The target is antibiotic biosynthesis monooxygenase from Nocardia.

Target sequence: MTNLVVVARVSATPADADELERRLRLLSDASKTEPGCLEYEVFRSSEHPERFVSIEKYTDADAFAAHRETEHFHSIGLAQVIPMLATRDIQVYPADSRLG

Starting minibinder: SIIEEAIRTLESMLRKGYLPPAVFSMLRLLVEKFGERFERYRERIFEEIEGMSVSEAYDYLKKLFREEGDEEIAEEFLNYFSI

Co-folded model of the target and the binder:
């Protein structure tokens, strides 16, 4: 089994950007408590402050599936973050596809 | 268009109180993401989804796409709502 890396590029309208940051921080903090979540970091673009990226790493596909079953994924991710997104691009990679 | 008609139906359901705002947002994103591929599921989903929380809707949609044998849509759905 191979580690999974998730790159989630998301944005909000400029008016909602600070709130998106707060909600992403809540989701990140909760996700770090998952046994199978190896990394979860949220970055805010310096040039485009309404744009964010989360870099996430899970032990395997089962761990990523478990992340989506957590209470915090449902109550924060589905209920609070996703509805306010203006854009989203979620990419999931097996870690062994890394070239550098 | 089919996409515009589906969105108008969802907006009507929201105004009538049949959908929580988070469920409306989820279904709108699905219509926009999957377009015509969503159409074969649209009537069934809109009929059955009434009154669900966003958690219930997510679980319902995940089960629906897998049980109807469309593993490609099921995987795309799960990845699209991953964060």
């Amino acid at each position: 089994m191979t580690n999974l890396v998730v790159v989630a590029r998301v944005s909000a309208t400029p008016a909602d950007a600070d709130e998106l940051e707060r909600r992403l921080r809540l989701l990140s903090d909760a996700s770090k408590t998952e046994p199978g979540c190896l990394e979860y970091e949220v970055f805010r673009s310096s040039e485009h402050p309404e744009r964010f990226v989360s870099i996430e790493k899970y032990t395997d596909a089962d761990a990523f599936a478990a992340h989506r079953e957590t209470e915090h994924f449902h109550s924060i991710g589905l209920a609070q973050v996703i509805p306010m997104l203006a854009t989203r691009d979620i990419q999931v990679y097996p870690a062994d596809s890394r070239l550098g | 268009s089919i996409i515009e008609e589906a969105i108008r139906t969802l907006e009507s359901m929201l105004r009538k109180g049949y959908l929580p705002p988070a469920v409306f947002s989820m279904l709108r994103l699905l219509v926009e993401k999957f377009g015509e591929r969503f159409e074969r599921y649209r009537e069934r989903i809109f009929e059955e989804i009434e009154g669900m929380s966003v958690s219930e809707a997510y679980d319902y949609l995940k089960k629906l796409f897998r049980e109807e044998g469309d593993e490609e849509i099921a995987e795309e759905f799960l990845n699209y709502f991953s964060i």

Every structure and every verdict on binding here comes from computation, not measurement.

Problem: What do K62L in binder helix 4 and Y80V in helix 5 do to the starting design?

Solution: The variant is predicted to bind worse. Leucine cannot keep K62's salt bridge to target E69, and V80 gives up tyrosine's packing and backbone hydrogen bond with target R88. Either loss could be responsible.

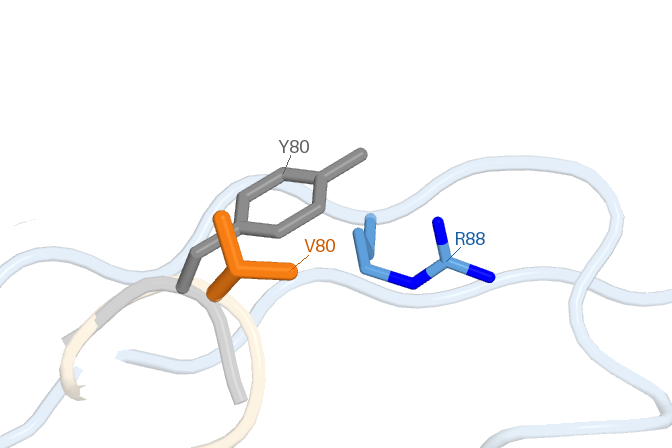
Y80V beside target R88, with the old side chain gray, the new one orange and target residues blue. In every panel, a dashed line is a polar contact in that particular model; only those that persist from model to model count as bonds in the text.

Problem: How does the starting design respond to Y58W in helix 4 and L78S in helix 5?

Solution: This step is computed to be unfavorable. W58 retains tyrosine's contacts with target F73, H74 and L78, and both new residues rest against target R68. Extra contact evidently need not mean a better fit.

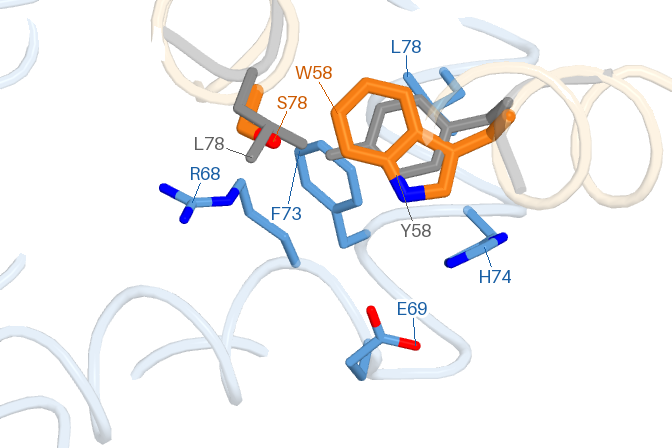
Y58W and L78S with target R68, E69, F73, H74 and L78.

Problem: What about Y58R, paired with M26I in helix 2?

Solution: Predicted binding is far worse, and no reliable complex emerges. M26 only grazes the target, whereas Y58 lies against target F73, H74 and L78. A charged arginine plausibly suits that largely nonpolar patch poorly.

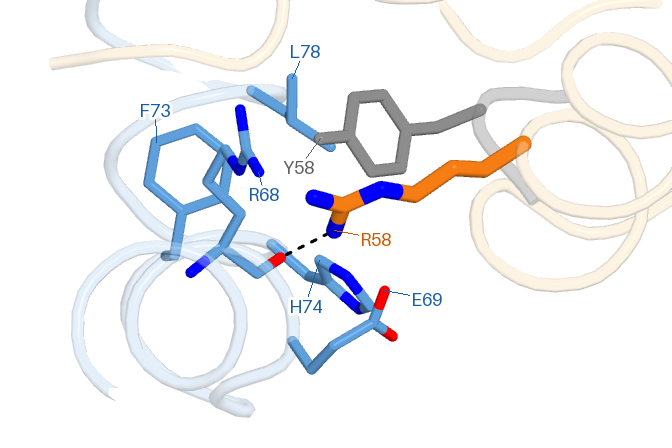
Y58R near target R68, E69, F73, H74 and L78.

Problem: How does K62A fare alongside F81Y in helix 5?

Solution: The pair is predicted to bind worse. Alanine drops the salt bridge to target E69, while Y81 meets target I82 just as phenylalanine does. The missing charge is a suspect again, though the added hydroxyl may also cost something.

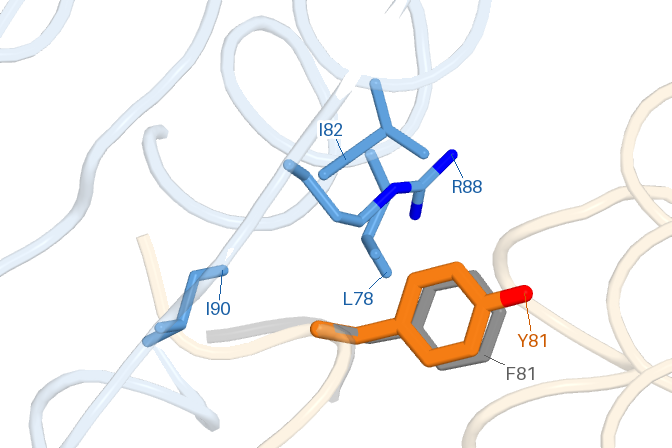
F81Y among target L78, I82, R88 and I90.

Problem: What happens with A22K in helix 2 and F81W?

Solution: They are computed to be strongly unfavorable, and the binder can no longer be placed with confidence. In the starting design, A22 skims target L78, A79 and P83, and F81 touches target I82. Both replacements are larger, so crowding is possible.

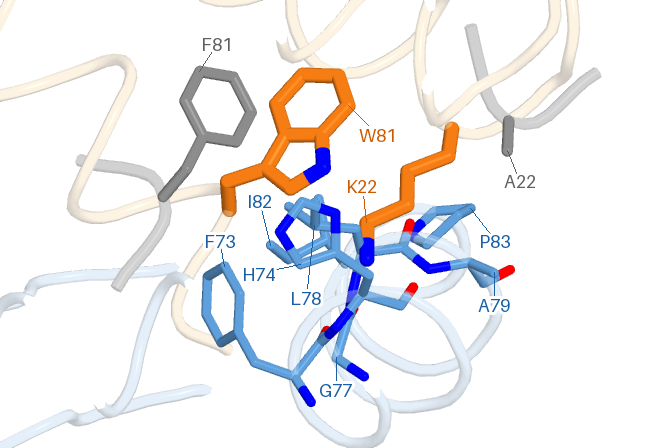
F81W and A22K laid onto the earlier pose, near target F73, L78, A79, I82 and P83.

Problem: What comes of L78A plus I83L at the binder's tip?

Solution: Binding is predicted to be worse. I83 nestles against target V10, L24, L27 and I82. Leucine trades these for target V81, keeping a backbone hydrogen bond to target H67 and adding one to Y40. Side-chain branching may matter here, but A78 also changes the picture by settling against target R68.

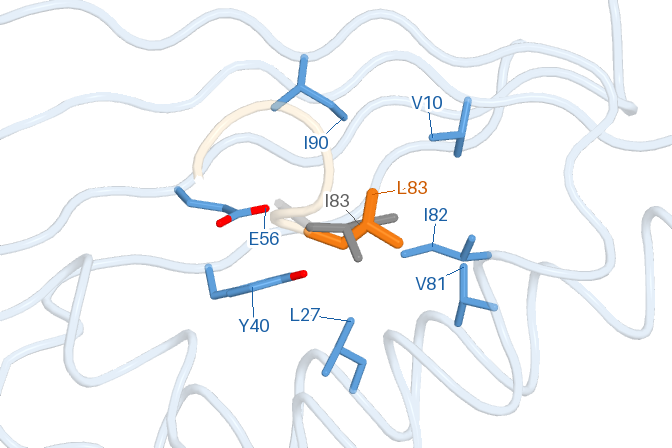
I83L among target V10, L27, Y40, V81 and I82.

Problem: Do D59S in helix 4 and L78I make a difference?

Solution: Their computed effect is unfavorable. Serine removes a negative charge near target E69, and I78 makes fuller contact with target R68. Both sound helpful, so these contacts do not explain the result.

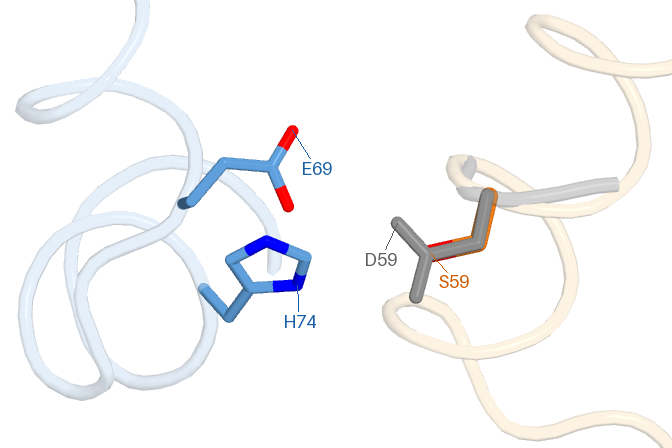
D59S beside target E69 and H74.

Problem: Where do Y58F and Y80L leave the design?

Solution: Predicted binding is about the same, so the starting design remains the best design so far. F58 holds on to target F73 and L78 but not H74, and L80 keeps the backbone hydrogen bond to target R88. Neither tyrosine hydroxyl appears essential.

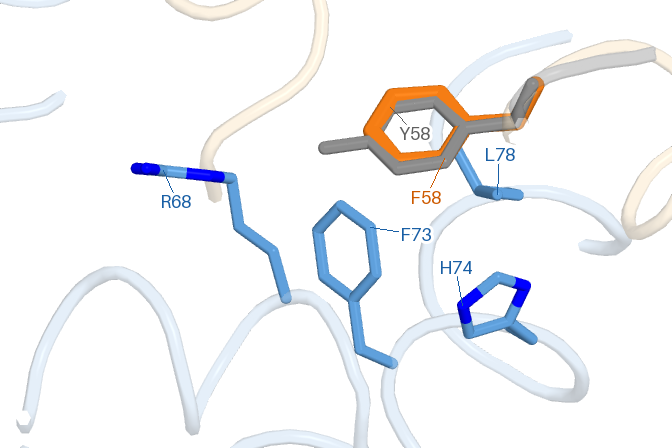
Y58F with target R68, F73, H74 and L78.

Problem: What follows from two helix 5 substitutions, N79D and F81L?

Solution: This variant is predicted to bind worse. D79 gains a salt bridge to target R68, but L81 only brushes target I82, where phenylalanine sits snugly. Losing the ring may outweigh the new charge pair, or aspartate may itself be a poor match.

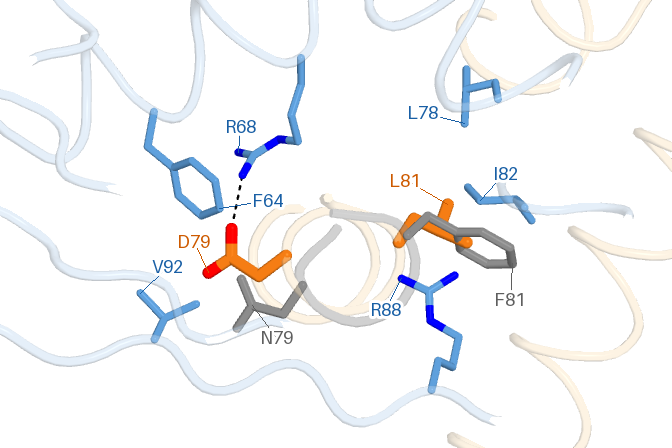
F81L and N79D with target F64, R68, L78, I82, R88 and V92.

Problem: How about L29I in helix 2 with Y80F?

Solution: The prediction is essentially unchanged, and neither substitution is kept. I29 leans more firmly on target R88, while F80 loses the backbone hydrogen bond and most of its contact with that residue. The effects may cancel.

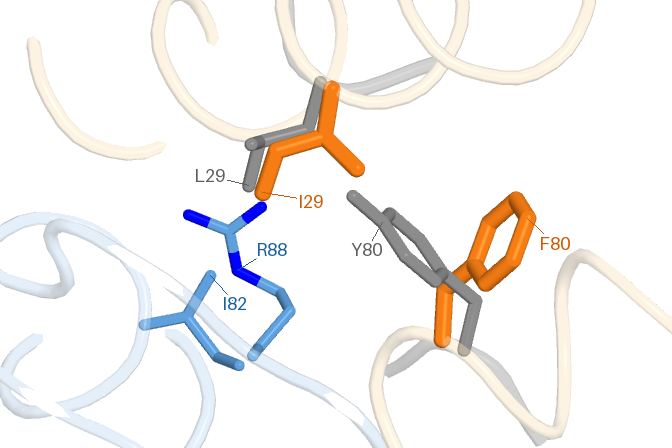
Y80F and L29I near target I82 and R88.

Problem: What is the effect of S53D, in a binder loop, together with N79I?

Solution: The pair is predicted to bind better and becomes the best design so far. Where asparagine makes only glancing contacts, I79 fits against target I90 and V92, nonpolar strand residues that suit a hydrocarbon side chain. Position 53 has no lasting target contact before or after, making N79I the likelier contributor, though it is not tested alone.

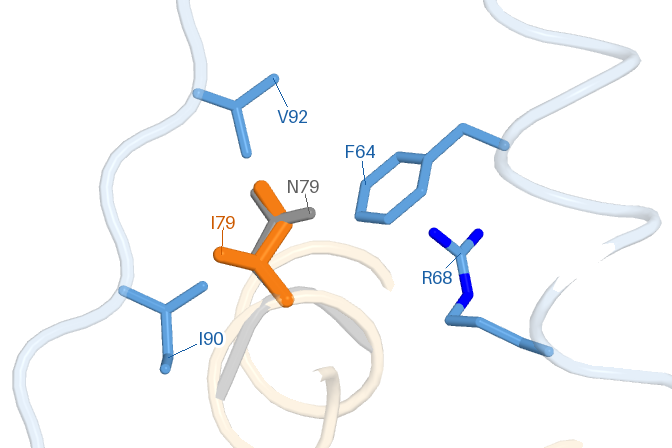
N79I with target F64, R68, I90 and V92.

Problem: With S53D and N79I carried forward, what do L78A and F81Y do?

Solution: They are computed to be highly unfavorable. A78 closes in on target R68, and Y81 reaches target L78 and R88 as well as I82. However, binder A22 and S25 leave target P83, and binder S55 loses its hydrogen bond to target H74. Local gains may come at the expense of the wider fit.

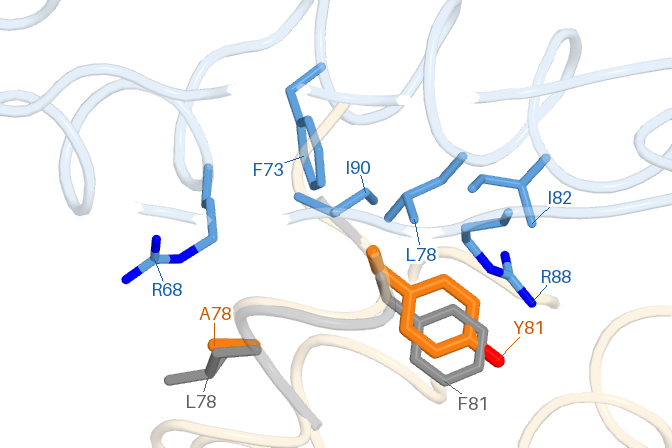
F81Y and L78A with target R68, F73, L78, I82, R88 and I90.

Problem: How does the best design so far take Y58L and L78I?

Solution: It is predicted to bind far worse, with no trustworthy bound arrangement to inspect. Leucine is nonpolar, but may not replace a flat ring against target F73, H74 and L78. L78I, also part of an earlier unfavorable pair, could share the blame.

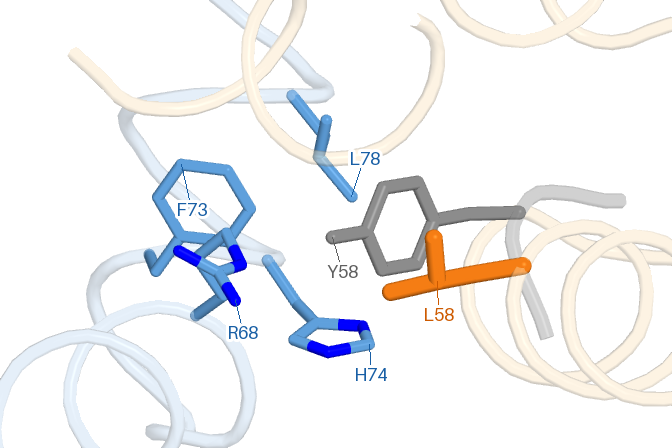
Y58L near target R68, F73, H74 and L78.

Problem: What if Y80R is combined with I83A?

Solution: Predicted binding becomes much worse. R80 preserves the backbone hydrogen bond to target R88 and bonds to the backbone of target I90. A83, however, touches only target I82 and loses the bond to target H67. Alanine probably leaves isoleucine's nonpolar pocket underfilled.

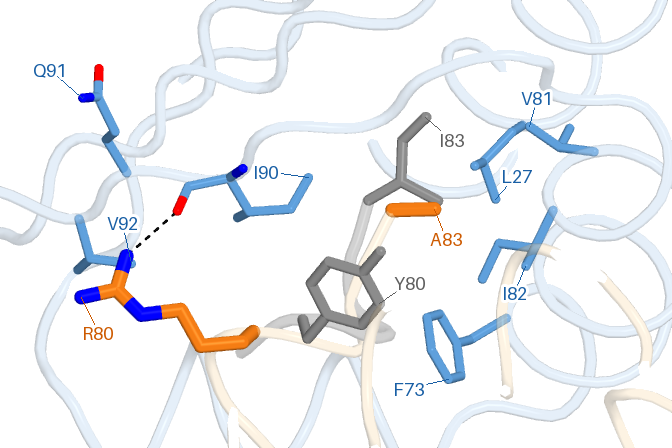
I83A and Y80R with target L27, F73, V81, I82, I90 and V92.

Problem: How do Y58Q and Y80L work together?

Solution: The computed result is very unfavorable. Glutamine hydrogen-bonds to target H74 and the backbone of target R68, but the ring's packing is gone. Since Y80L is tolerated alongside Y58F, losing the aromatic side chain at 58 is the likelier cause.

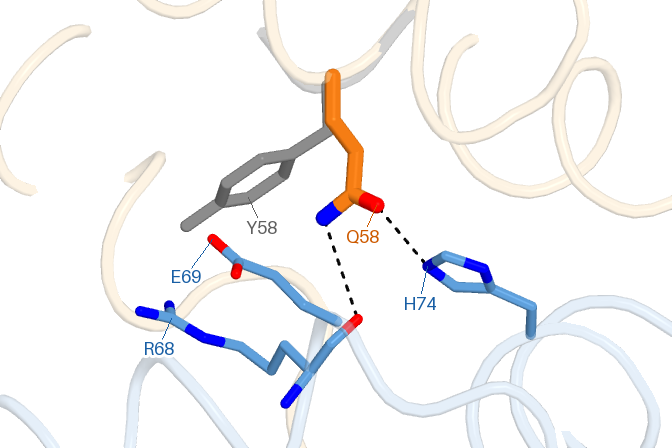
Y58Q with target R68, E69 and H74, the old binder laid onto the new pose.

Problem: What results from T9I in helix 1 and Y80A?

Solution: This step is computed to be favorable, and both substitutions join the best design so far. A80 keeps the backbone hydrogen bond to target R88, which now also bonds to binder A22 and S25. Removing the ring may let helix 2 engage that arginine. Position 9 makes no stable target contact either way, though an indirect contribution remains possible.

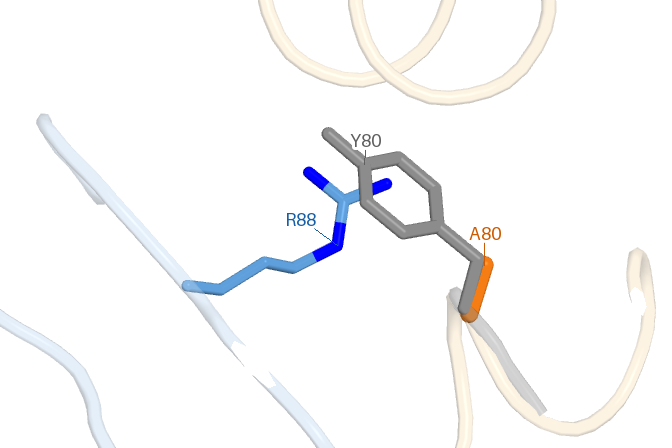
Y80A beside target R88.

Problem: On that background, what do P20V in a loop and R44E in helix 3 change?

Solution: The design is predicted to bind far worse. Neither position has a consistent target contact before or after, yet binder A22 loses its bond to target R88, and binder V54 parts from target I82 and P83. The cause is presumably indirect, perhaps a looser loop without proline or an altered charge balance.

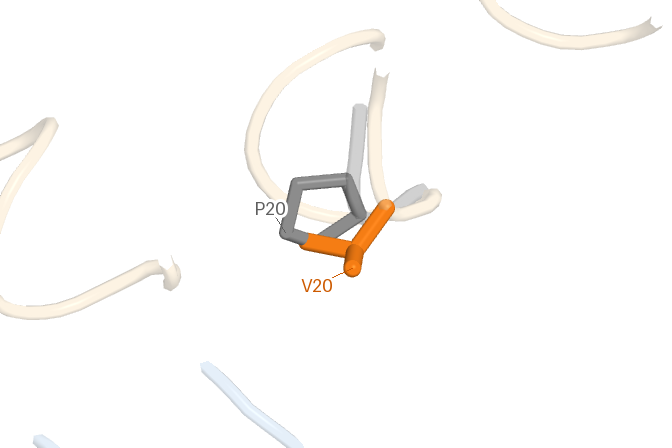
P20V, with the old binder laid onto the new pose and no target residue close enough to draw.

The best design overall carries T9I, S53D, N79I and Y80A. It is predicted to bind far better than the start, with a confidently modelled interface.

Final sequence: SIIEEAIRILESMLRKGYLPPAVFSMLRLLVEKFGERFERYRERIFEEIEGMDVSEAYDYLKKLFREEGDEEIAEEFLIAFSI

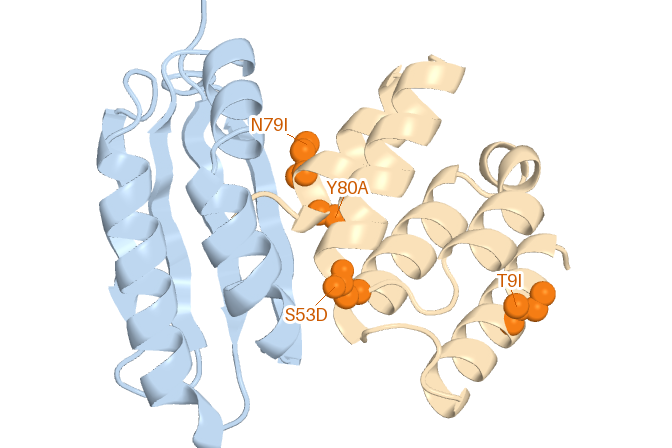
The final complex, with the target pale blue, the binder pale orange and side chains that differ from the start as orange spheres.

For this target, the predictions favor well-fitted nonpolar side chains: tyrosine or phenylalanine at binder position 58 against target F73 and L78, isoleucine at 79 against target I90 and V92, phenylalanine at 81 against target I82, and isoleucine at 83 reaching toward target L27. Binder V54 adds packing on target L78, I82 and P83.

Around these, they favor lysine at 62 to pair with target E69, and appear to welcome a small residue at 80, whose backbone joins binder A22 and S25 in holding target R88.

Because the substitutions come in pairs, each preference is an inference. With that caution, the predictions argue against removing the ring at 58 or the charge at 62, replacing binder L78, F81 or I83, and assuming that positions away from the interface are free to change.